Swapping side chains on a minibinder for a DksA/TraR zinc finger protein

The target is a zinc finger DksA/TraR C4-type domain-containing protein.

Target sequence: MLSKEKIDFYRRKLEEEERAILKEIEEGKQKMDFGDDVDSFEEEADEAEEESTRLGIDAVLTERLNHIRIALGKIQDGTYGTCAKCGAEIEEEVLNVAPESDFCRTCKAKEQKPSAK

Starting binder: SFLEEVIPIYMREQGRAVRRLLRKAERALKRGKRGEFLYYLRLAIFQARRTLEAIEEAIEIEEEKQAQ

Co-folded model of the target and the binder:
């Protein structure tokens, strides 16, 4: 069971990473203002409403951001640190490198090799 | 050792994310979308840097535990 001090440590890391990701997404959008094919009004409308999805950054950075926000919610709920797959406590060693992790070491290892053929 | 098990798993996970971003950059370049190419390349660099920083911090924590 994680101490309050450890939870505060992970919360600060999660908040820092959230800010870093949001800043990177925003700066990247500004640098993409190169006059790509903006003649298409449909493409522009899609870009304004679904830019993050169409750029594909939602698949990688948005998924990380989603996991971070879920982890922060678990801290508020008092459920942080429980593996979503098996219910065991997530090892501090896992959280130290990946505080947004939903899974314990064992379940992460199974994900790396889903050799269920 | 703990770092010998957890760190390799984390590196594999994040390495896949970086490779996915690099593949998107390659596709953008093939389509003549130079701005998009640079965007995905920048995101790949960002992702890789955050990964290395996370590993470095985890190593520091383990080194502090050994000093006790």
């Amino acid at each position: 069971m994680l101490s309050k001090e450890k939870i505060d440590f992970y919360r600060r890391k999660l908040e820092e990473e959230e800010r870093a990701i949001l800043k990177e997404i925003e700066e990247g959008k500004q640098k993409m203002d190169f006059g790509d094919d903006v003649d298409s009004f449909e493409e522009e409308a899609d870009e304004a409403e679904e830019e993050s999805t169409r750029l594909g950054i939602d698949a990688v950075l948005t998924e990380r951001l989603n996991h971070i926000r879920i982890a922060l919610g678990k801290i508020q709920d008092g459920t942080y640190g429980t593996c979503a797959k098996c219910g065991a406590e997530i090892e501090e060693e896992v959280l130290n490198v990946a505080p947004e992790s939903d899974f314990c070491r064992t379940c992460k290892a199974k994900e790396q090799k889903p050799s269920a053929k | 050792s703990f770092l010998e098990e957890v760190i390799p798993i984390y590196m594999r996970e994040q390495g896949r994310a970086v490779r996915r971003l690099l593949r998107k950059a390659e596709r953008a370049l093939k389509r003549g979308k130079r701005g998009e190419f640079l965007y995905y390349l920048r995101l790949a660099i960002f992702q890789a840097r955050r990964t290395l920083e996370a590993i470095e911090e985890a190593i520091e924590i383990e080194e502090e535990k050994q000093a006790q």

None of these binders has been made or tested; every structure and outcome is computed.

1. Q: Does Gly35Ser make this a better binder? A: No, it is predicted to be no different. Gly35, in the binder's second helix, only grazes the target's Met32 and Phe34, and serine finds no lasting partner. The starting design remains the running best.

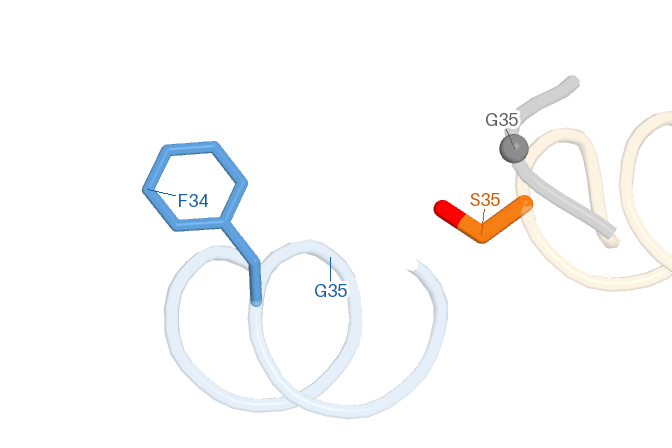
Gly35Ser near the target's Phe34 and Gly35, with the old side chain gray, the new one orange and target residues blue. Here and below, any dashes link polar atoms that lie close in one sampled model; a bond that most other predictions lack is treated as absent in the text.

2. Q: What does Arg16Asn/Tyr39Trp do to the strength of the complex? A: It weakens the modelled complex. In the first helix, the shorter Asn16 loses arginine's hydrogen bond to the target's Gln112. In the second, Trp39 rests on the target's Gly28 and Met32, as tyrosine does. The lost bond may be the cost, but neither swap is tried alone. Both are dropped.

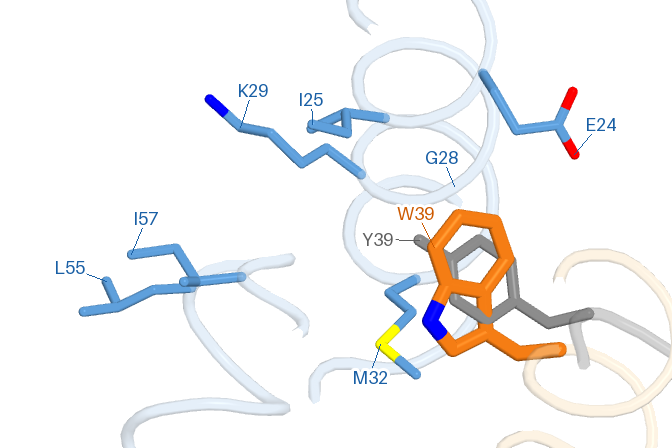
Tyr39Trp among target residues including Gly28, Met32 and Ile57.

3. Q: Does Tyr10Met/Tyr39Asn weaken the interaction between binder and target? A: Yes, the predicted interaction is far weaker. Met10, in the first helix, keeps tyrosine's contacts with the target's Val97 and Ala98, but Asn39 hardly reaches the target's Gly28 and Met32, and the binder shifts. Glycine leaves room for a broad ring that asparagine probably cannot replace, although Met10 may share the blame. Neither swap stays.

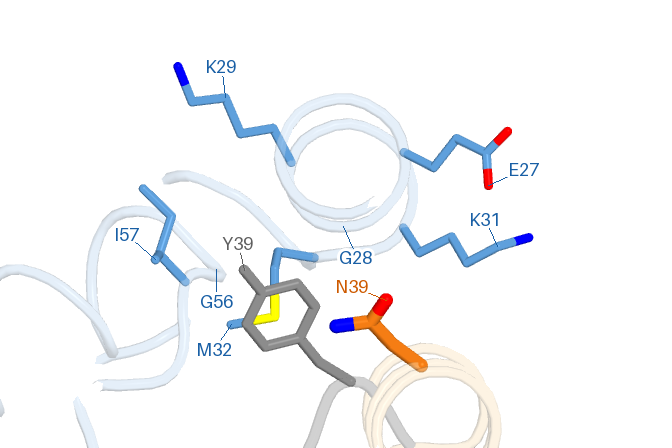
Tyr39Asn near the target's Gly28, Lys31 and Met32.

4. Q: How does Glu5Asp/Glu13Lys compare with the running best? A: It probably underperforms. The first helix gives up its salt bridges from Glu5 to the target's Arg105 and from Glu13 to the target's Lys108. Aspartate keeps the charge but seems too short, while lysine brings a positive charge toward a positive partner. The mutant is set aside.

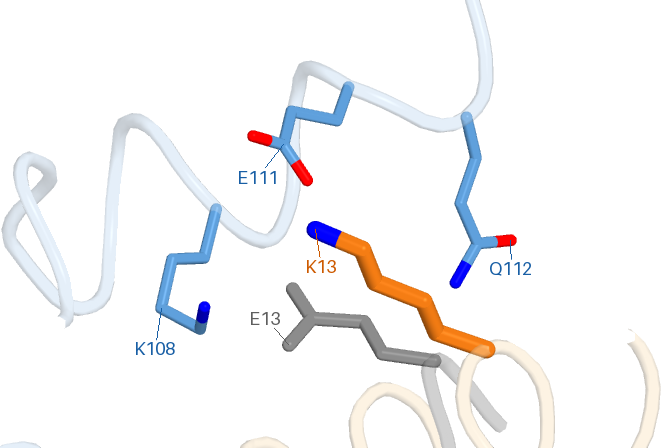
Glu13Lys beside the target's Lys108, Glu111 and Gln112.

5. Q: What's the binding verdict on Phe2Ile/Tyr39Trp/Leu41Val/Gln47Trp? A: Favorable, with stronger binding predicted. In the second helix, Trp47 trades glutamine's hydrogen bond to the target's Arg64 for packing across Val60, Leu61 and Arg64. Trp39 adds the target's Ile57 to its contacts. Ile2 lies against the target's Glu93 as phenylalanine does, and position 41 stays off the interface. Broader nonpolar coverage is a plausible cause, though no single swap can take the credit. This mutant becomes the running best.

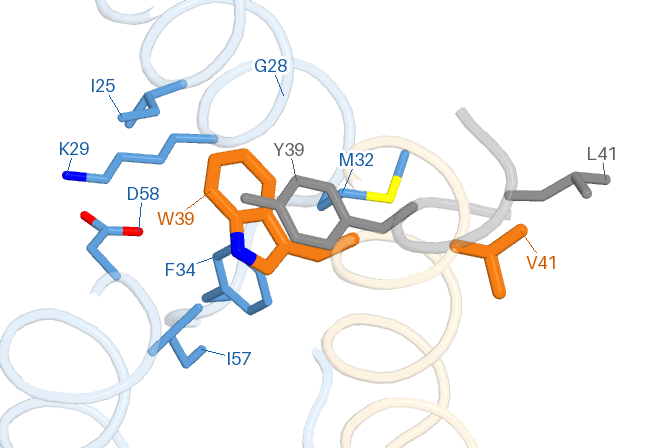
Tyr39Trp and Leu41Val, with target residues including Gly28, Met32 and Ile57.

6. Q: Does Phe46Arg make this a better binder? A: Yes, the prediction says it does. Phe46, in the second helix, sits on the target's Ala20, Ile21 and Glu24; arginine instead forms salt bridges with the target's Glu24 and Glu27. The binder's Arg42 loses its own bridge to Glu24, while its Trp39 gains contact with the target's Glu27 and Lys31. This acidic patch appears to suit a positive charge better than a ring. Arg46 joins the running best.

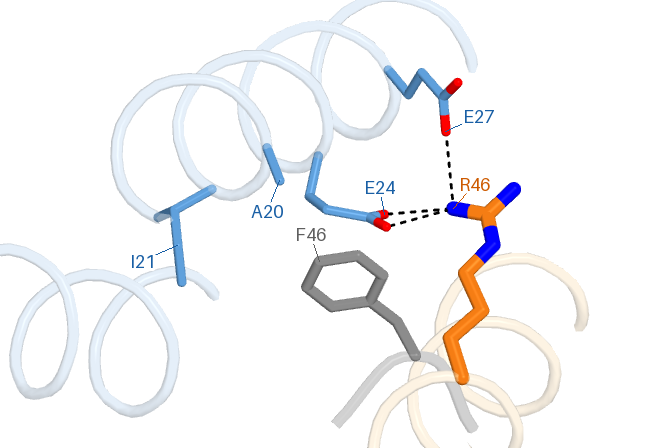
Phe46Arg facing the target's Ala20, Ile21, Glu24 and Glu27.

7. Q: What does Val6Asn/Ile9Ser do to the strength of the complex? A: It greatly weakens the computed complex. Val6 nestles against the target's Glu93, Val94 and Arg105, whereas asparagine keeps only Val94. Ile9 covers the target's Lys108, Ala109 and Gln112, whereas serine offers just a hydrogen bond to Gln112. Polar groups are probably poor substitutes for this nonpolar face of the first helix. Both swaps are discarded.

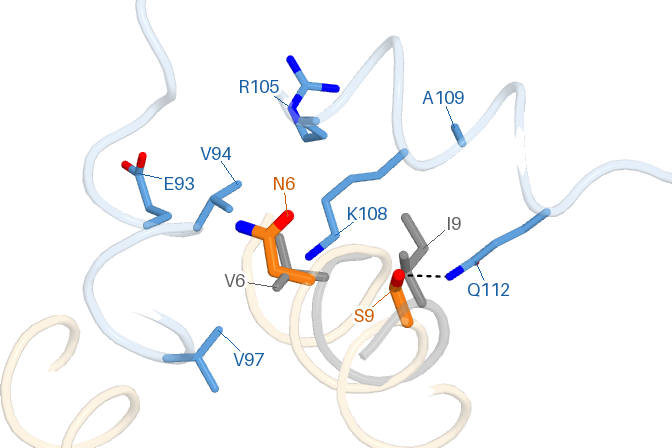
Val6Asn and Ile9Ser near the target's Val94, Arg105, Ala109 and Gln112.

8. Q: Does Arg12Asn/Gln14Asp/Leu21Lys/Ile61Thr weaken the interaction? A: Yes, severely in the prediction, which cannot place the binder reliably. Beforehand, Arg12 hydrogen bonds to the target's Gln112, Gln14 brushes its Arg64, Leu21 leans on its Val60 and Ile61 on its Asn96. Making the nonpolar Leu21 and Ile61 charged or polar could loosen both helices, but there are no trustworthy new contacts to confirm this. The running best stands.

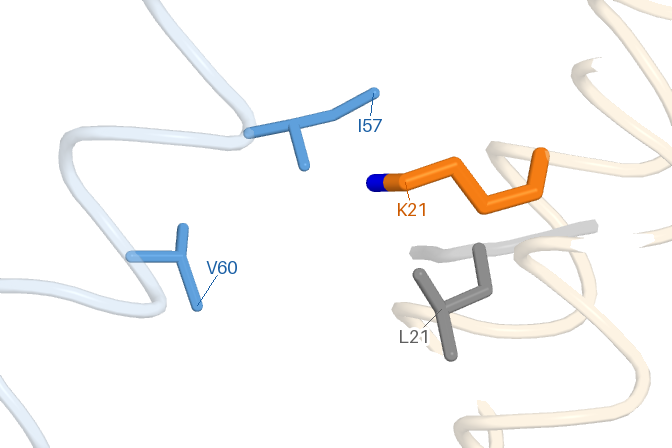
Leu21Lys near the target's Ile57 and Val60.

9. Q: How does Ile9Tyr/Tyr10Ile/Gln14Asp/Arg31Tyr compare with the running best? A: It probably falls far short, and its placement is uncertain. Isoleucine at 10 cannot supply tyrosine's hydrogen bond to the backbone of the target's Val97, and tyrosine at 9 may be too bulky for the site by the target's Ala109. The original Gln14 makes little contact and Arg31 no steady one. The cause is unresolved, and none of the swaps is kept.

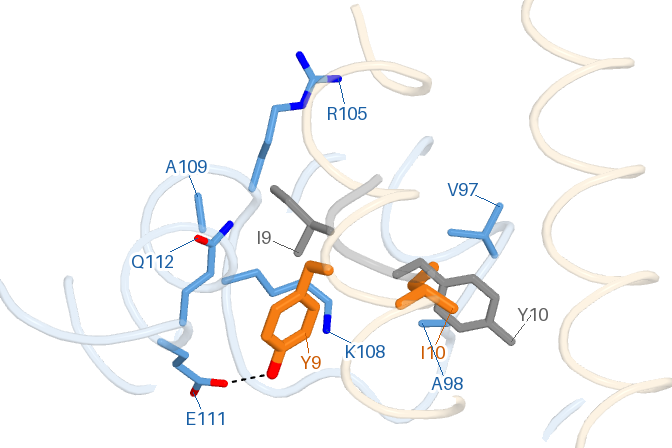
Ile9Tyr and Tyr10Ile near the target's Val97, Ala98, Lys108 and Ala109.

10. Q: What's the binding verdict on Gln14Asn/Leu43Ala? A: Strongly unfavorable, with much weaker binding expected and no dependable bound arrangement. Leu43, in the second helix, fits against the target's Glu24 and Leu61, so alanine would likely leave a gap. Yet Gln14, despite its faint contact with the target's Arg64, also changes in mutants 8 and 9 and may matter. Both swaps are dropped.

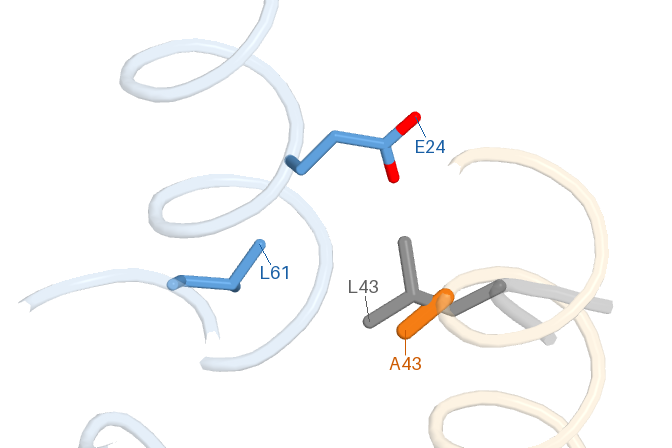
Leu43Ala laid onto the earlier design's pose, beside the target's Glu24 and Leu61.

11. Q: Does Arg12Met make this a better binder? A: No, it is predicted to be about the same. Arg12, in the first helix, lies against the target's Gln112 and hydrogen bonds to it, while methionine scarcely meets it. That bond therefore seems dispensable. The running best keeps arginine.

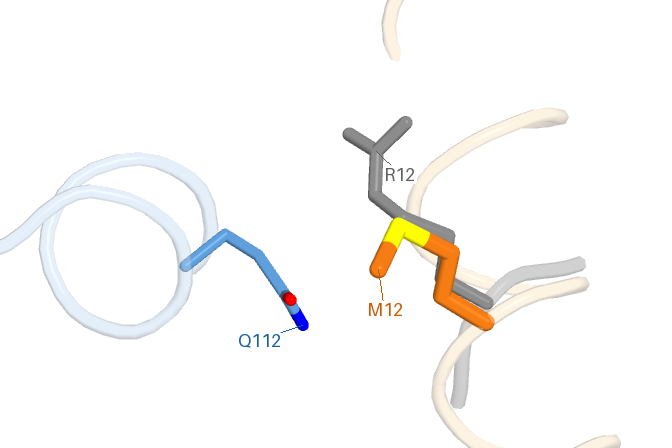
Arg12Met beside the target's Gln112.

12. Q: What does Ile2Leu do to the strength of the complex? A: Nothing notable in the model. Near the start of the binder, both side chains touch the target's Glu91 and Glu93, and leucine also reaches its Arg105. The extra contact brings no evident gain, suggesting that either shape serves. Ile2 stays.

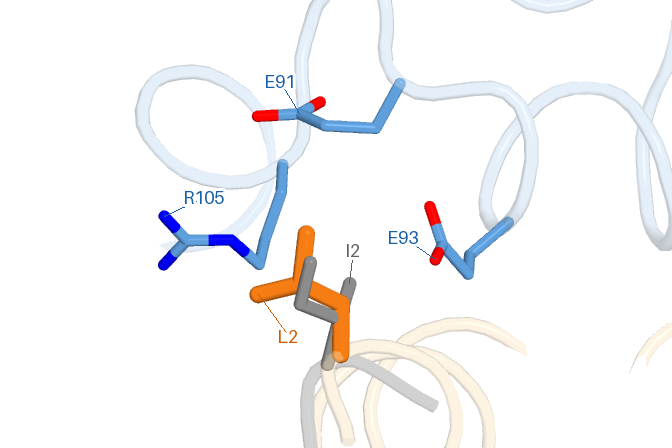
Ile2Leu with the target's Glu91, Glu93 and Arg105.

13. Q: Does Leu21Val/Glu57Tyr weaken the interaction? A: Yes, it is predicted to. The shorter Val21 only skims the target's Val60, where leucine sits firmly. Tyr57, in the second helix, reaches the target's Phe9 but forfeits glutamate's salt bridge to the target's Lys13. Elsewhere, the binder's Ile61 slips off the target's Asn96 and its Arg46 leaves the target's Glu27. The new aromatic contact apparently cannot cover these losses, and neither swap is retained.

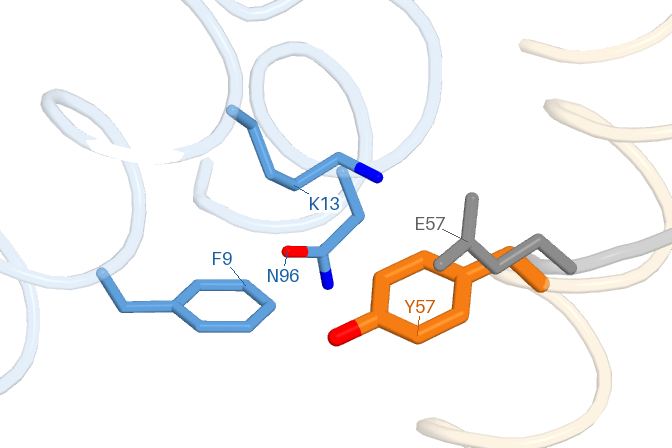
Glu57Tyr near the target's Phe9, Lys13 and Asn96.

14. Q: How does Lys24Gln/Glu36Leu compare with the running best? A: It probably outperforms it. Glu36, early in the second helix, barely meets the target's Met32, whereas leucine settles against it. Gln24, in the first helix, gives up lysine's contact with the target's Ile57, and the binder's Arg46 loses its bridge to the target's Glu27. Pairing leucine with nonpolar methionine is a plausible source of the gain, though the swaps are not separated. Both enter the running best.

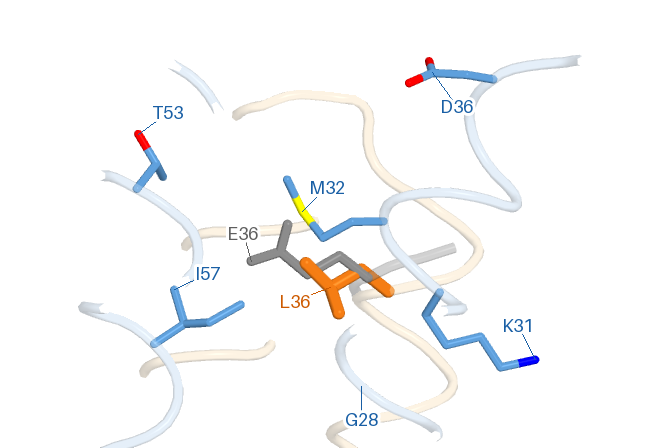
Glu36Leu among target residues including Lys31, Met32 and Ile57.

15. Q: What's the binding verdict on Arg16Glu? A: Indifferent, with no real change predicted. In this design Arg16 only brushes the target's Gln112, and glutamate makes no steady contact. The binder's Arg12 also loses its hydrogen bond to Gln112. Tolerating a reversed charge suggests that position 16 now contributes little. Arg16 stays.

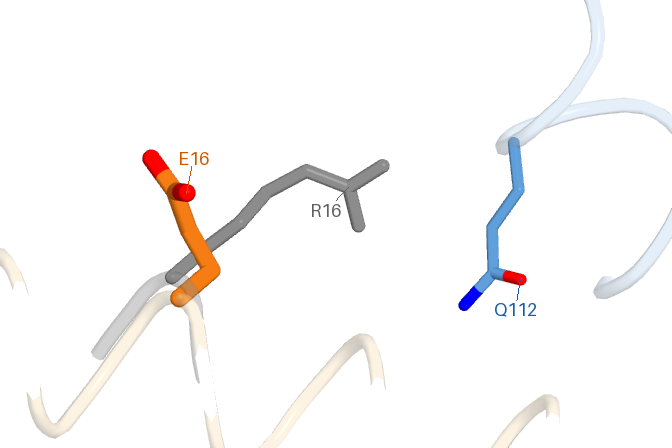
Arg16Glu near the target's Gln112.

16. Q: Does Ile9Met make this a better binder? A: No, the prediction is essentially unchanged. Methionine preserves isoleucine's packing on the target's Lys108, Ala109 and Gln112, extends to its Arg105, and adds a backbone hydrogen bond to Gln112. A flexible nonpolar chain seems to fit here as well as a branched one. Ile9 stays.

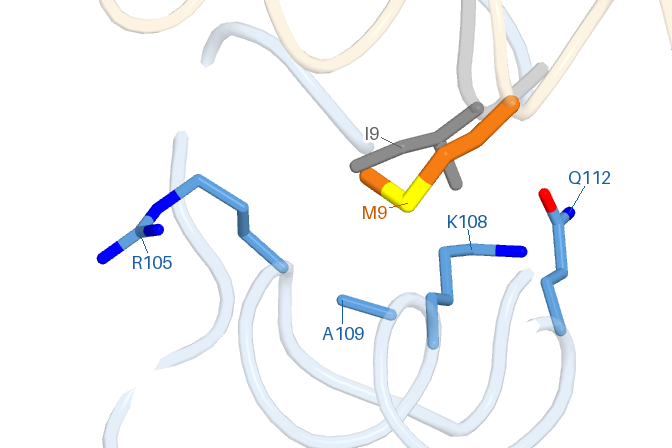
Ile9Met against the target's Arg105, Lys108, Ala109 and Gln112.

The best design overall is mutant 14, which carries Phe2Ile/Lys24Gln/Glu36Leu/Tyr39Trp/Leu41Val/Phe46Arg/Gln47Trp. It is predicted to bind far better than the start, with a confidently modelled interface.

Final binder: SILEEVIPIYMREQGRAVRRLLRQAERALKRGKRGLFLWYVRLAIRWARRTLEAIEEAIEIEEEKQAQ

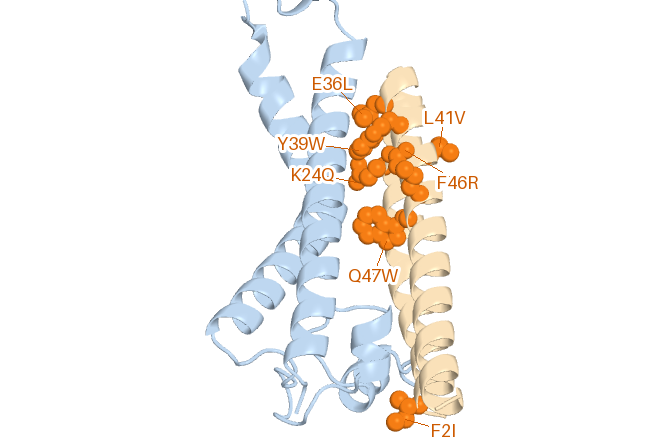
The final complex, with the target pale blue, the binder pale orange and side chains that differ from the start as orange spheres.

What does this target want from a binder? On the binder's first helix, the predictions favor medium nonpolar side chains at 6, 9 and 21, facing the target's Val94, Ala109 and Val60. They also favor tyrosine at 10, by the target's Val97, and glutamates at 5 and 13 for its Arg105 and Lys108.

On the second helix, they favor leucine at 36 and 43 and tryptophan at 39 and 47, covering the target surface around Gly28, Met32, Val60 and Leu61. Arginine at 46 suits the target's Glu24, glutamate at 57 its Lys13, and isoleucine at 61 its Phe9 and Asn96. Most of these preferences come from combined swaps, with Arg46 the only gain isolated.

The binder's positions 2, 12, 16 and 35 appear tolerant. The predictions argue against shrinking the nonpolar anchors or making them polar, against breaking the salt bridges from the binder's glutamates, and, more tentatively, against replacing its Gln14, which hydrogen bonds to the target's Arg64 in the final model.